Shaping a nanobody against Cas2

How does a binder cover an oily patch that is bordered by charges? This largely helical site on the CRISPR-associated endoribonuclease Cas2 from Actinomycetaceae sets phenylalanine, leucine and methionine beside lysine, arginine and glutamate. Burying the first group generally pays, while burying the second is costly without polar partners. All structures and binding outcomes here come from computation, not experiment.

Target sequence (possibly one domain of the protein): MPRKGTDAVWVLVMFDLPVKTALQRRNATGFRKFLVELGFHMAQLSVYVKYLPSSGRLLSLGRSIKKMVPPGGLVQIVTITDRQWSNSVRYVNQNPVETEPKPEQLTIF

Starting nanobody: DVQLQASGGGSVQAGGSLRLSCVASQNIFSFFAMGWYRQVPGSQRERVALIGKGTSIYAGSVEGRFTISRDNAKNSIYLQMNNLKPEDSAVYYCRAFNDNDYWGQGTQVTVSS

Folding the sequences together gives this model.
């Protein structure tokens, strides 16, 4: 089936932030809260995910995340297609579980 | 277009305090974050503090001395700077961003020993 129009993507933000001092822990909490404000939610520890119906805003989203990285933080941003996301495999205690479905979209005529 | 007006800079002796203000020309709830950056000649701007809707991030160099705050009703953010040190001397810039990125004009802070 050929693809048409806007390609949906899942944006994964993976991070390793310093947390040895009280300030570092507060900053790390702040970064996670900033990601939630941008529409991300936690998929796993230090891995946050957001569904984008269109990749057109991806660069501006990445720039916003860059501005929020705490001192000494390592952040990696990966995009995958909706097809790659739906085909991903998850395990809990060696048992497969279903992947998160994409959010329902509002259609406007 | 968005305008950010920074003020409150000046000269102070080490150990002193200053309060910076930044007023936005639009409702600041529309930004993902706002914050303060500083720059000495010949260096890159460095982030001092950011504030979102319910949280903030600080540079290690200002921990415990600076406090960022916001007042949505006045479309403003503030930086309370206490126990100032000569290395805090810089031009301080207000920044706000959402999908777009906005900078104010700087306000000079000079701390003498």
């Amino acid at each position: 089936m050929p693809r048409k129009g806007t390609d949906a993507v899942w944006v994964l933000v993976m991070f390793d932030l310093p947390v040895k001092t009280a300030l570092q822990r507060r900053n790390a909490t702040g970064f996670r809260k900033f990601l939630v404000e941008l529409g991300f939610h936690m998929a796993q520890l230090s891995v946050y995910v957001k569904y984008l119906p269109s990749s057109g805003r991806l660069l501006s989203l990445g720039r916003s995340i860059k501005k929020m990285v705490p001192p000494g933080g390592l952040v990696q941003i990966v995009t995958i297609t909706d097809r790659q996301w739906s085909n991903s495999v998850r395990y809990v205690n060696q048992n497969p579980v279903e992947t998160e479905p994409k959010p329902e979209q509002l259609t406007i005529f | 277009d968005v305008q950010l007006q920074a003020s409150g800079g000046g000269s102070v002796q080490a150990g002193g305090s200053l309060r910076l203000s930044c007023v936005a020309s639009q409702n600041i709830f529309s930004f993902f974050a706002m914050g303060w950056y500083r720059q000495v000649p010949g260096s890159q701007r460095e982030r001092v503090a950011l504030i979102g809707k319910g949280t903030s991030i600080y540079a290690g160099s200002v921990e415990g001395r600076f406090t960022i705050s916001r007042d949505n009703a006045k479309n403003s953010i503030y930086l309370q700077m206490n126990n100032l040190k000569p290395e805090d001397s810089a031009v301080y810039y207000c920044r706000a961003f959402n999908d777009n990125d906005y900078w104010g004009q700087g306000t000079q802070v000079t701390v003498s020993s």

Numbering is sequential along each chain, rather than by an antibody scheme. Each step changes the nanobody and is compared with the baseline, the best design so far.

1. What do p.Ile51Asp and p.Asp99Leu do together? Ile51 in CDR2 grazes the target's Phe34, while Asp99 in CDR3 forms a salt bridge with target Arg57 and a hydrogen bond with Ser60. Result: Predicted binding is far weaker, and the baseline stays. The variant cannot be placed reliably. A charge at a hydrophobic position or a greasy group among polar ones could be responsible.

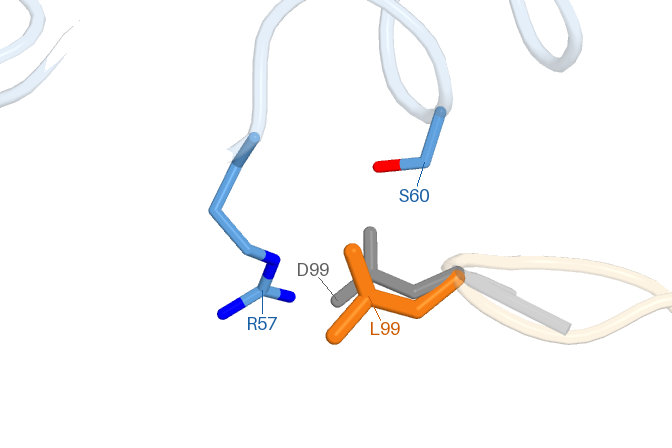
The p.Asp99Leu variant overlaid on the earlier pose near target Arg57 and Ser60, with the old side chain gray, the new one orange and target residues blue. The close-ups each come from a single predicted structure, whose polar contacts are dashed; the text follows the consensus of the predictions, so the two can differ.

2. How does p.Ile57Met fare? The binder's Ile57, in CDR2, lies against target Asn27, Gly30 and Phe34. Result: The change is predicted to strengthen binding and enters the baseline. Met57 keeps Asn27 and Gly30 but trades Phe34 for Met68. Its longer, unbranched chain probably reaches across the hydrophobic patch more easily.

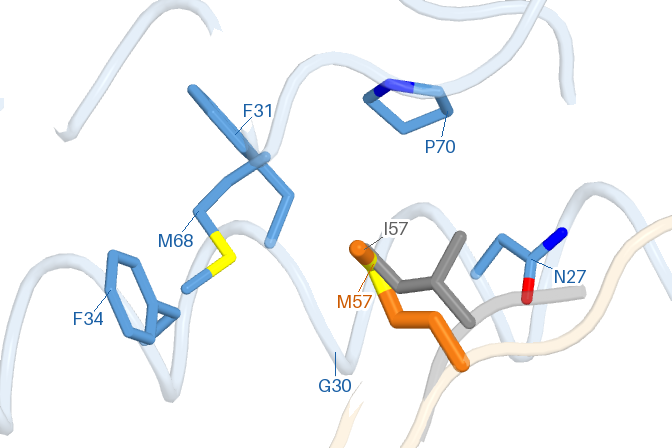
The p.Ile57Met change with target Asn27, Gly30, Phe34 and Met68.

3. What follows from p.Asn98Val? Asn98 in CDR3 makes a backbone hydrogen bond to target Ser64. Result: Predicted affinity is much lower, so Asn98 stays. No dependable binding geometry emerges. Valine has the same backbone groups, but its branched side chain may disfavor the loop shape that presents them.

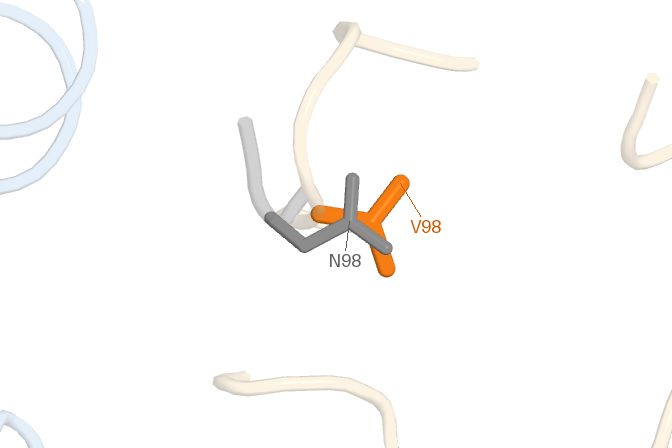
The p.Asn98Val variant overlaid on the earlier pose, with no target residue close enough to draw.

4. What is the effect of p.Phe32Tyr with p.Thr55Ser? Phe32 in CDR1 rests on target Leu38 and Ser64, and Thr55 in CDR2 on Gly30, Lys33 and Phe34. Result: Predicted binding is stronger, and both changes are carried forward. Both positions keep their partners, and Tyr32 adds a hydrogen bond to target Arg57. The binder's Met57 shifts from Gly30 to Phe31 and Pro70. The added hydroxyl or the slimmer serine may help, but neither is tested alone.

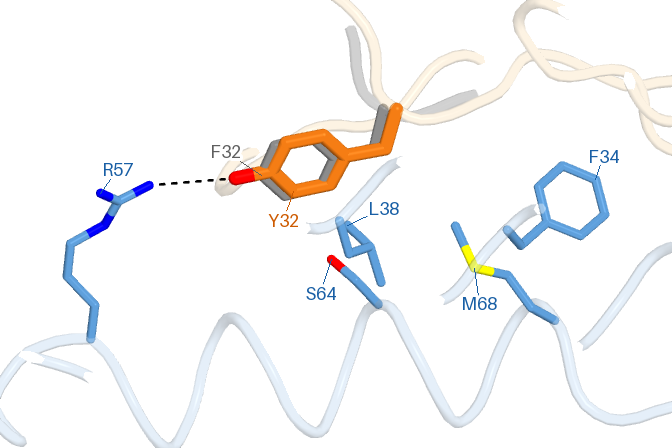
The p.Phe32Tyr change with target Leu38, Arg57 and Ser64.

5. What happens with p.Phe97Leu? The ring of Phe97 in CDR3 covers target Ser64, Lys67 and Met68. Result: This is predicted to weaken binding greatly and is dropped. Leu97 reaches only Lys67, and neighboring Asn98 loses its bond to Ser64. A broad ring seems to fill this space and steady the loop better than leucine does.

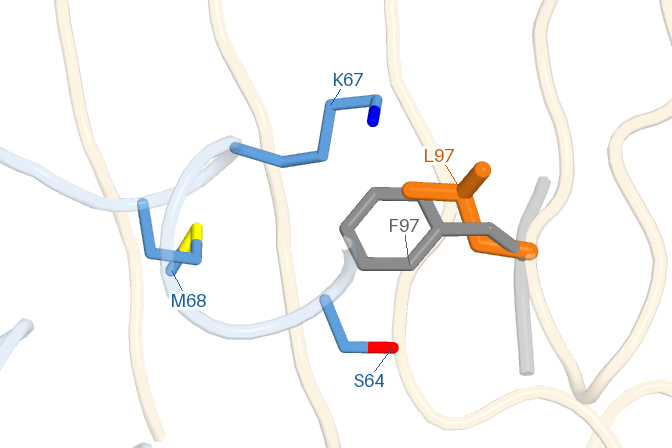
The p.Phe97Leu change with target Ser64, Lys67 and Met68.

6. How do p.Ser55Phe and p.Phe97Val combine? Ser55 sits against target Gly30, Lys33 and Phe34, and Phe97 against Ser64, Lys67 and Met68. Result: Predicted affinity is far lower, and neither is kept. Phe55 retains serine's neighbors, but the binder's Lys53 and Gly54 lose backbone hydrogen bonds to target Glu37. Val97, like leucine, meets only Lys67. Crowding in CDR2 and a gap under CDR3 may both contribute.

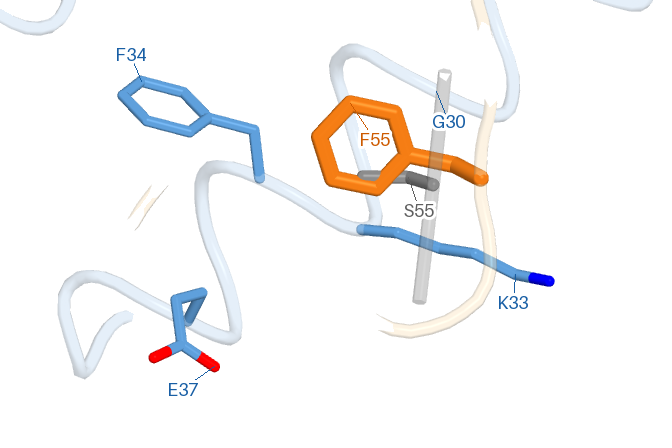
The p.Ser55Phe change with target Gly30, Lys33, Phe34 and Glu37.

7. What comes of p.Tyr32Val with p.Leu50Gly? Tyr32 contacts target Leu38, Ser64 and Arg57, while Leu50 in CDR2 contacts Phe34 and Met68. Result: Predicted binding is about the same, and the baseline stands. Val32 keeps only Leu38, and Gly50 just brushes Met68. The binder's Ala33 now meets Phe34 and Lys67, and Gly54 gains a backbone hydrogen bond to Lys33, so resettling may offset the losses.

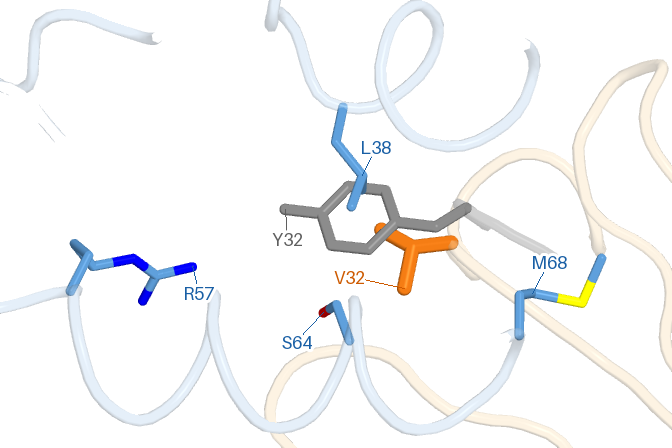
The p.Tyr32Val change with target Leu38, Arg57 and Ser64.

8. Where do p.Phe97Lys and p.Asp99Asn lead? Phe97 lies on target Ser64, Lys67 and Met68, and Asp99 bonds to Arg57 and Ser60. Result: Predicted binding is much weaker, and both are set aside. The docking is too uncertain to assign contacts. Losing the ring and adding positive charge near Lys67 is a plausible cause, though Asn99 may share the blame.

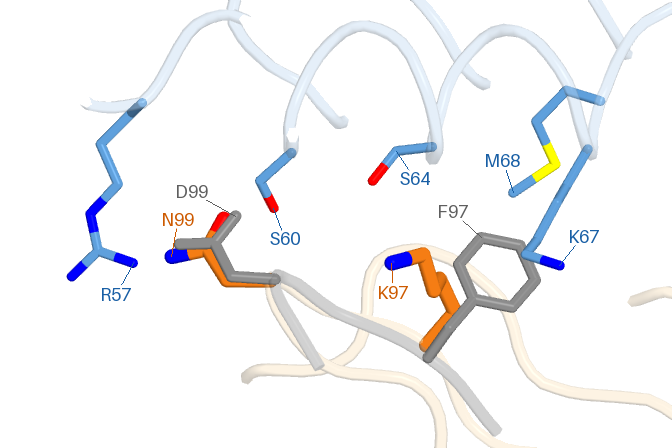
The p.Phe97Lys and p.Asp99Asn changes with target Arg57, Ser60, Ser64, Lys67 and Met68.

9. What does p.Ile51Val do? Ile51 has only glancing contact with target Phe34. Result: Predicted affinity is essentially unchanged, and Ile51 remains. Valine skims Phe34 in the same way, suggesting that the missing carbon contributes little to the interface.

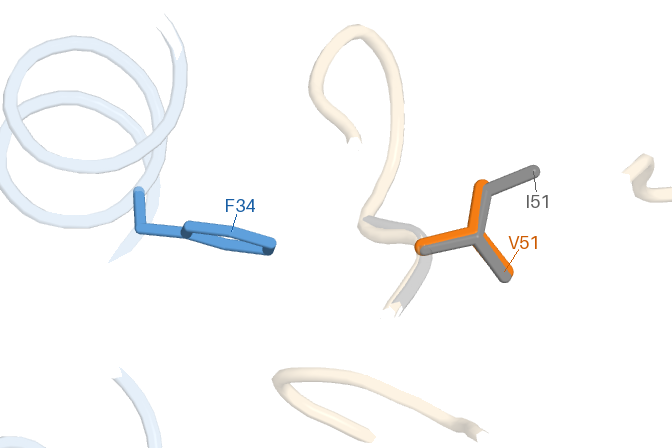
The p.Ile51Val change with target Phe34.

10. How does the pair p.Leu50Ile and p.Ile51Tyr perform? Leu50 touches target Phe34 and Met68, with Ile51 at the fringe of Phe34. Result: The pair is predicted to weaken binding sharply and is discarded. Ile50 keeps only Met68, Tyr51 finds no lasting partner, and the backbone bonds from Lys53 and Gly54 to target Glu37 disappear. The new shapes may displace CDR2.

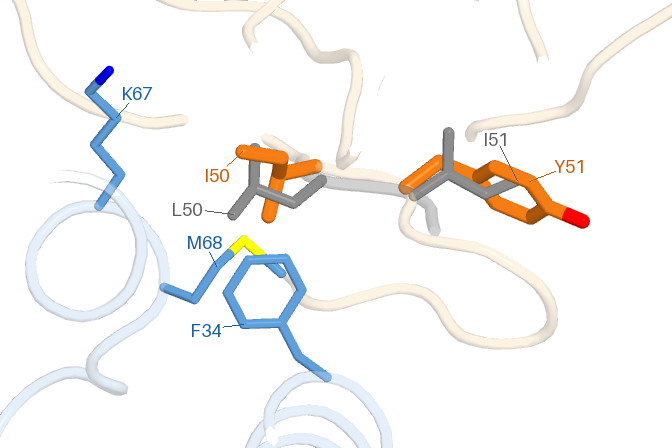
The p.Leu50Ile and p.Ile51Tyr changes with target Phe34, Lys67 and Met68.

11. What about p.Ser55Gly with p.Tyr58Gly? Ser55 nestles against target Gly30, Lys33 and Phe34, and the backbone of Tyr58 hydrogen-bonds to Asn27. Result: Predicted affinity falls steeply, leaving the baseline in place. The modelled complex has no trustworthy arrangement. The added glycines may make CDR2 too flexible to hold its backbone bonds.

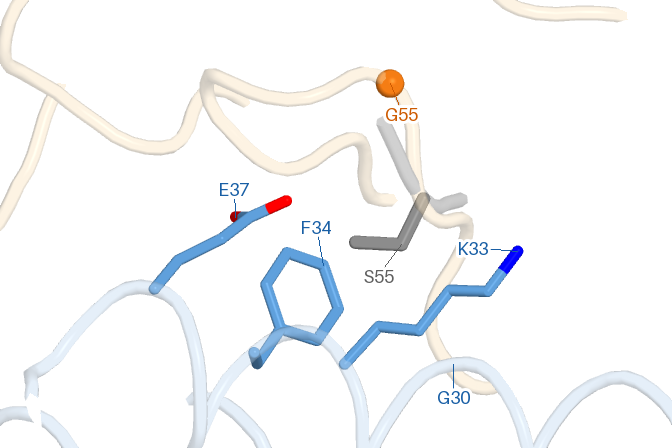
The p.Ser55Gly variant overlaid on the earlier pose near target Gly30, Lys33, Phe34 and Glu37.

12. What happens when p.Leu50Ile accompanies p.Ser55Thr? Both original residues touch target Phe34, with Leu50 also meeting Met68 and Ser55 meeting Gly30 and Lys33. Result: Predicted binding is weaker, and neither change survives. Ile50 retains only Met68 and Thr55 only Lys33. The binder's Met57 also leaves Phe34, although Tyr32 and Phe97 pick it up. Branching near the backbone at both positions may spoil the fit of CDR2.

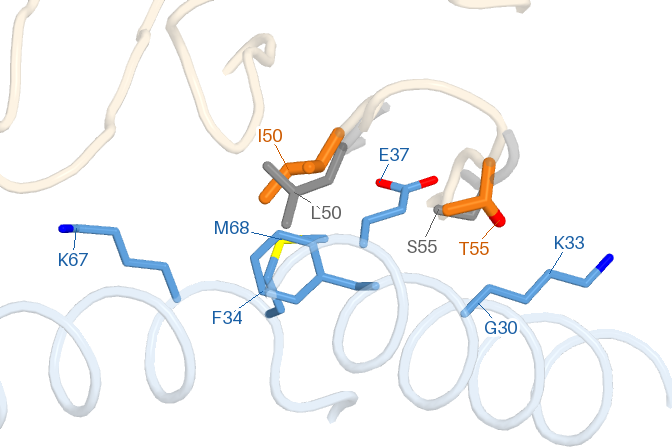
The p.Ser55Thr and p.Leu50Ile changes with target Gly30, Lys33, Phe34 and Met68.

13. How do p.Leu50Trp and p.Asp99Thr fare? Leu50 leans on target Phe34 and Met68, while Asp99 engages Arg57 and Ser60. Result: Predicted affinity is much lower, so the baseline holds. Trp50 contacts only Met68, Thr99 skims Arg57, Ser60 and Arg63, and the binder's Asn98 loses its bond to Ser64. Tryptophan's bulk or threonine's branching could be unsettling the loops.

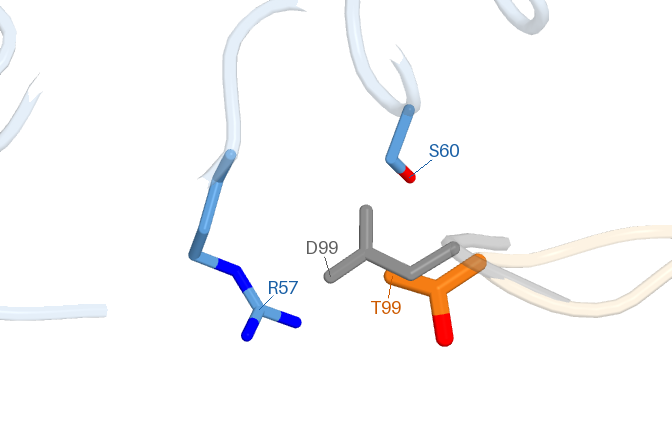
The p.Asp99Thr change with target Arg57 and Ser60.

14. What do p.Ser56Thr and p.Asp99Ser bring? Ser56 in CDR2 grazes target Arg26 and Gly30, and Asp99 has its salt bridge to Arg57 and hydrogen bond to Ser60. Result: Predicted binding is stronger, and both join the baseline. Thr56 only brushes Asn27 and Gly30, and Ser99 only Ser60 and Arg63. Elsewhere, Tyr32 gains target Phe34, Leu50 gains Lys67 and Lys53 leans on Glu37, while Met57 and Phe97 lose some packing. These contacts do not clearly explain the gain, but the salt bridge appears dispensable.

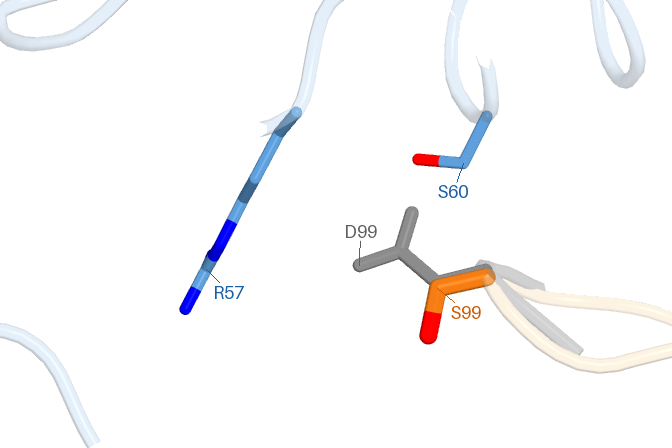
The p.Asp99Ser change with target Arg57 and Ser60.

15. What is the effect of p.Asn98Pro? Asn98 holds target Ser64 through a backbone hydrogen bond. Result: The change is predicted to weaken binding and is not kept. Pro98 makes no persistent contact, and Phe97 slips off target Phe34. Proline lacks a backbone NH and, as valine may, probably alters the loop's shape.

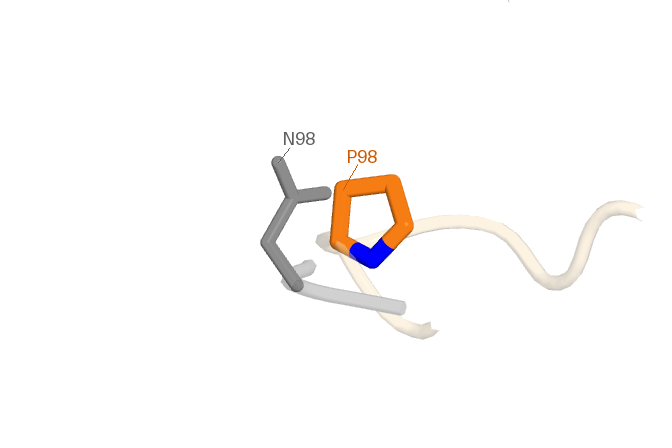
The p.Asn98Pro change, with no target residue close enough to draw.

16. What does p.Ser55Tyr do? Ser55 sits against target Gly30, Lys33 and Phe34, and now hydrogen-bonds to Glu37 through both backbone and side chain. Result: Predicted affinity is lower, so serine stays. Tyr55 adds contact with Met68 but gives up the Glu37 bonds, and the binder's Lys53 swaps its backbone bond to Glu37 for a salt bridge. Close hydrogen bonding seems to matter more here than extra bulk.

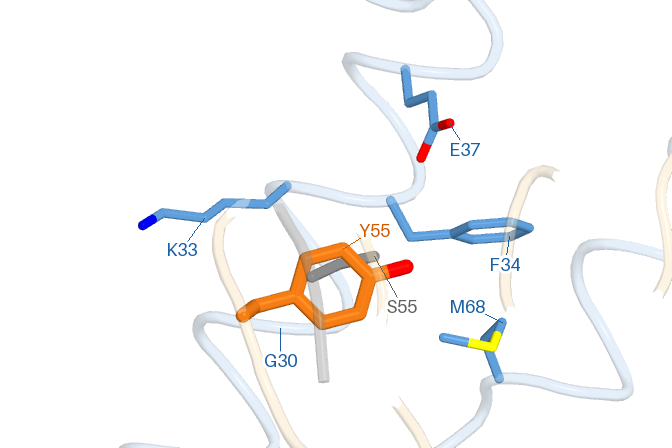
The p.Ser55Tyr change with target Gly30, Lys33, Phe34, Glu37 and Met68.

The best design comes from step 14 and carries p.Phe32Tyr, p.Thr55Ser, p.Ser56Thr, p.Ile57Met and p.Asp99Ser. Its predicted binding is far stronger than that of the starting nanobody, and its interface is modelled with confidence.

Final nanobody: DVQLQASGGGSVQAGGSLRLSCVASQNIFSFYAMGWYRQVPGSQRERVALIGKGSTMYAGSVEGRFTISRDNAKNSIYLQMNNLKPEDSAVYYCRAFNSNDYWGQGTQVTVSS

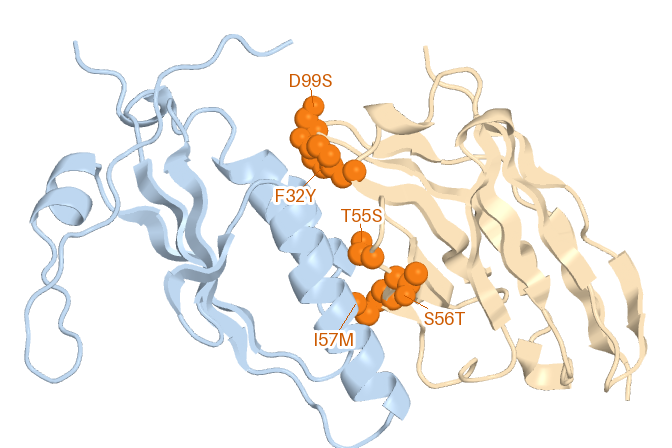
The whole final complex, with the target pale blue, the binder pale orange and side chains that differ from the start as orange spheres.

What does this target want? The predictions favor hydrophobic cover over its Phe34, Leu38, Met68 and the stem of Lys67. On the binder, that means an aromatic ring at 97 and flexible methionine at 57, supported by Tyr32 and Leu50, although those two can shrink together with little predicted effect.

Around this patch, the predictions favor hydrogen bonds involving backbone: binder Lys53, Gly54 and Ser55 to target Glu37, Tyr58 to Asn27, Asn98 to Ser64, and framework Arg47 to the main chain of Lys67 and Val69. Small, polar serine suits 55, asparagine suits 98, and isoleucine or valine suits 51. Position 99 needs no charge, at least as serine alongside Thr56.

The predictions argue against losing the ring at 97, valine or proline at 98, and aromatic bulk at 55. Aspartate or tyrosine at 51, isoleucine or tryptophan at 50, and glycines at 55 and 58 also merit caution, though they are tested only in pairs.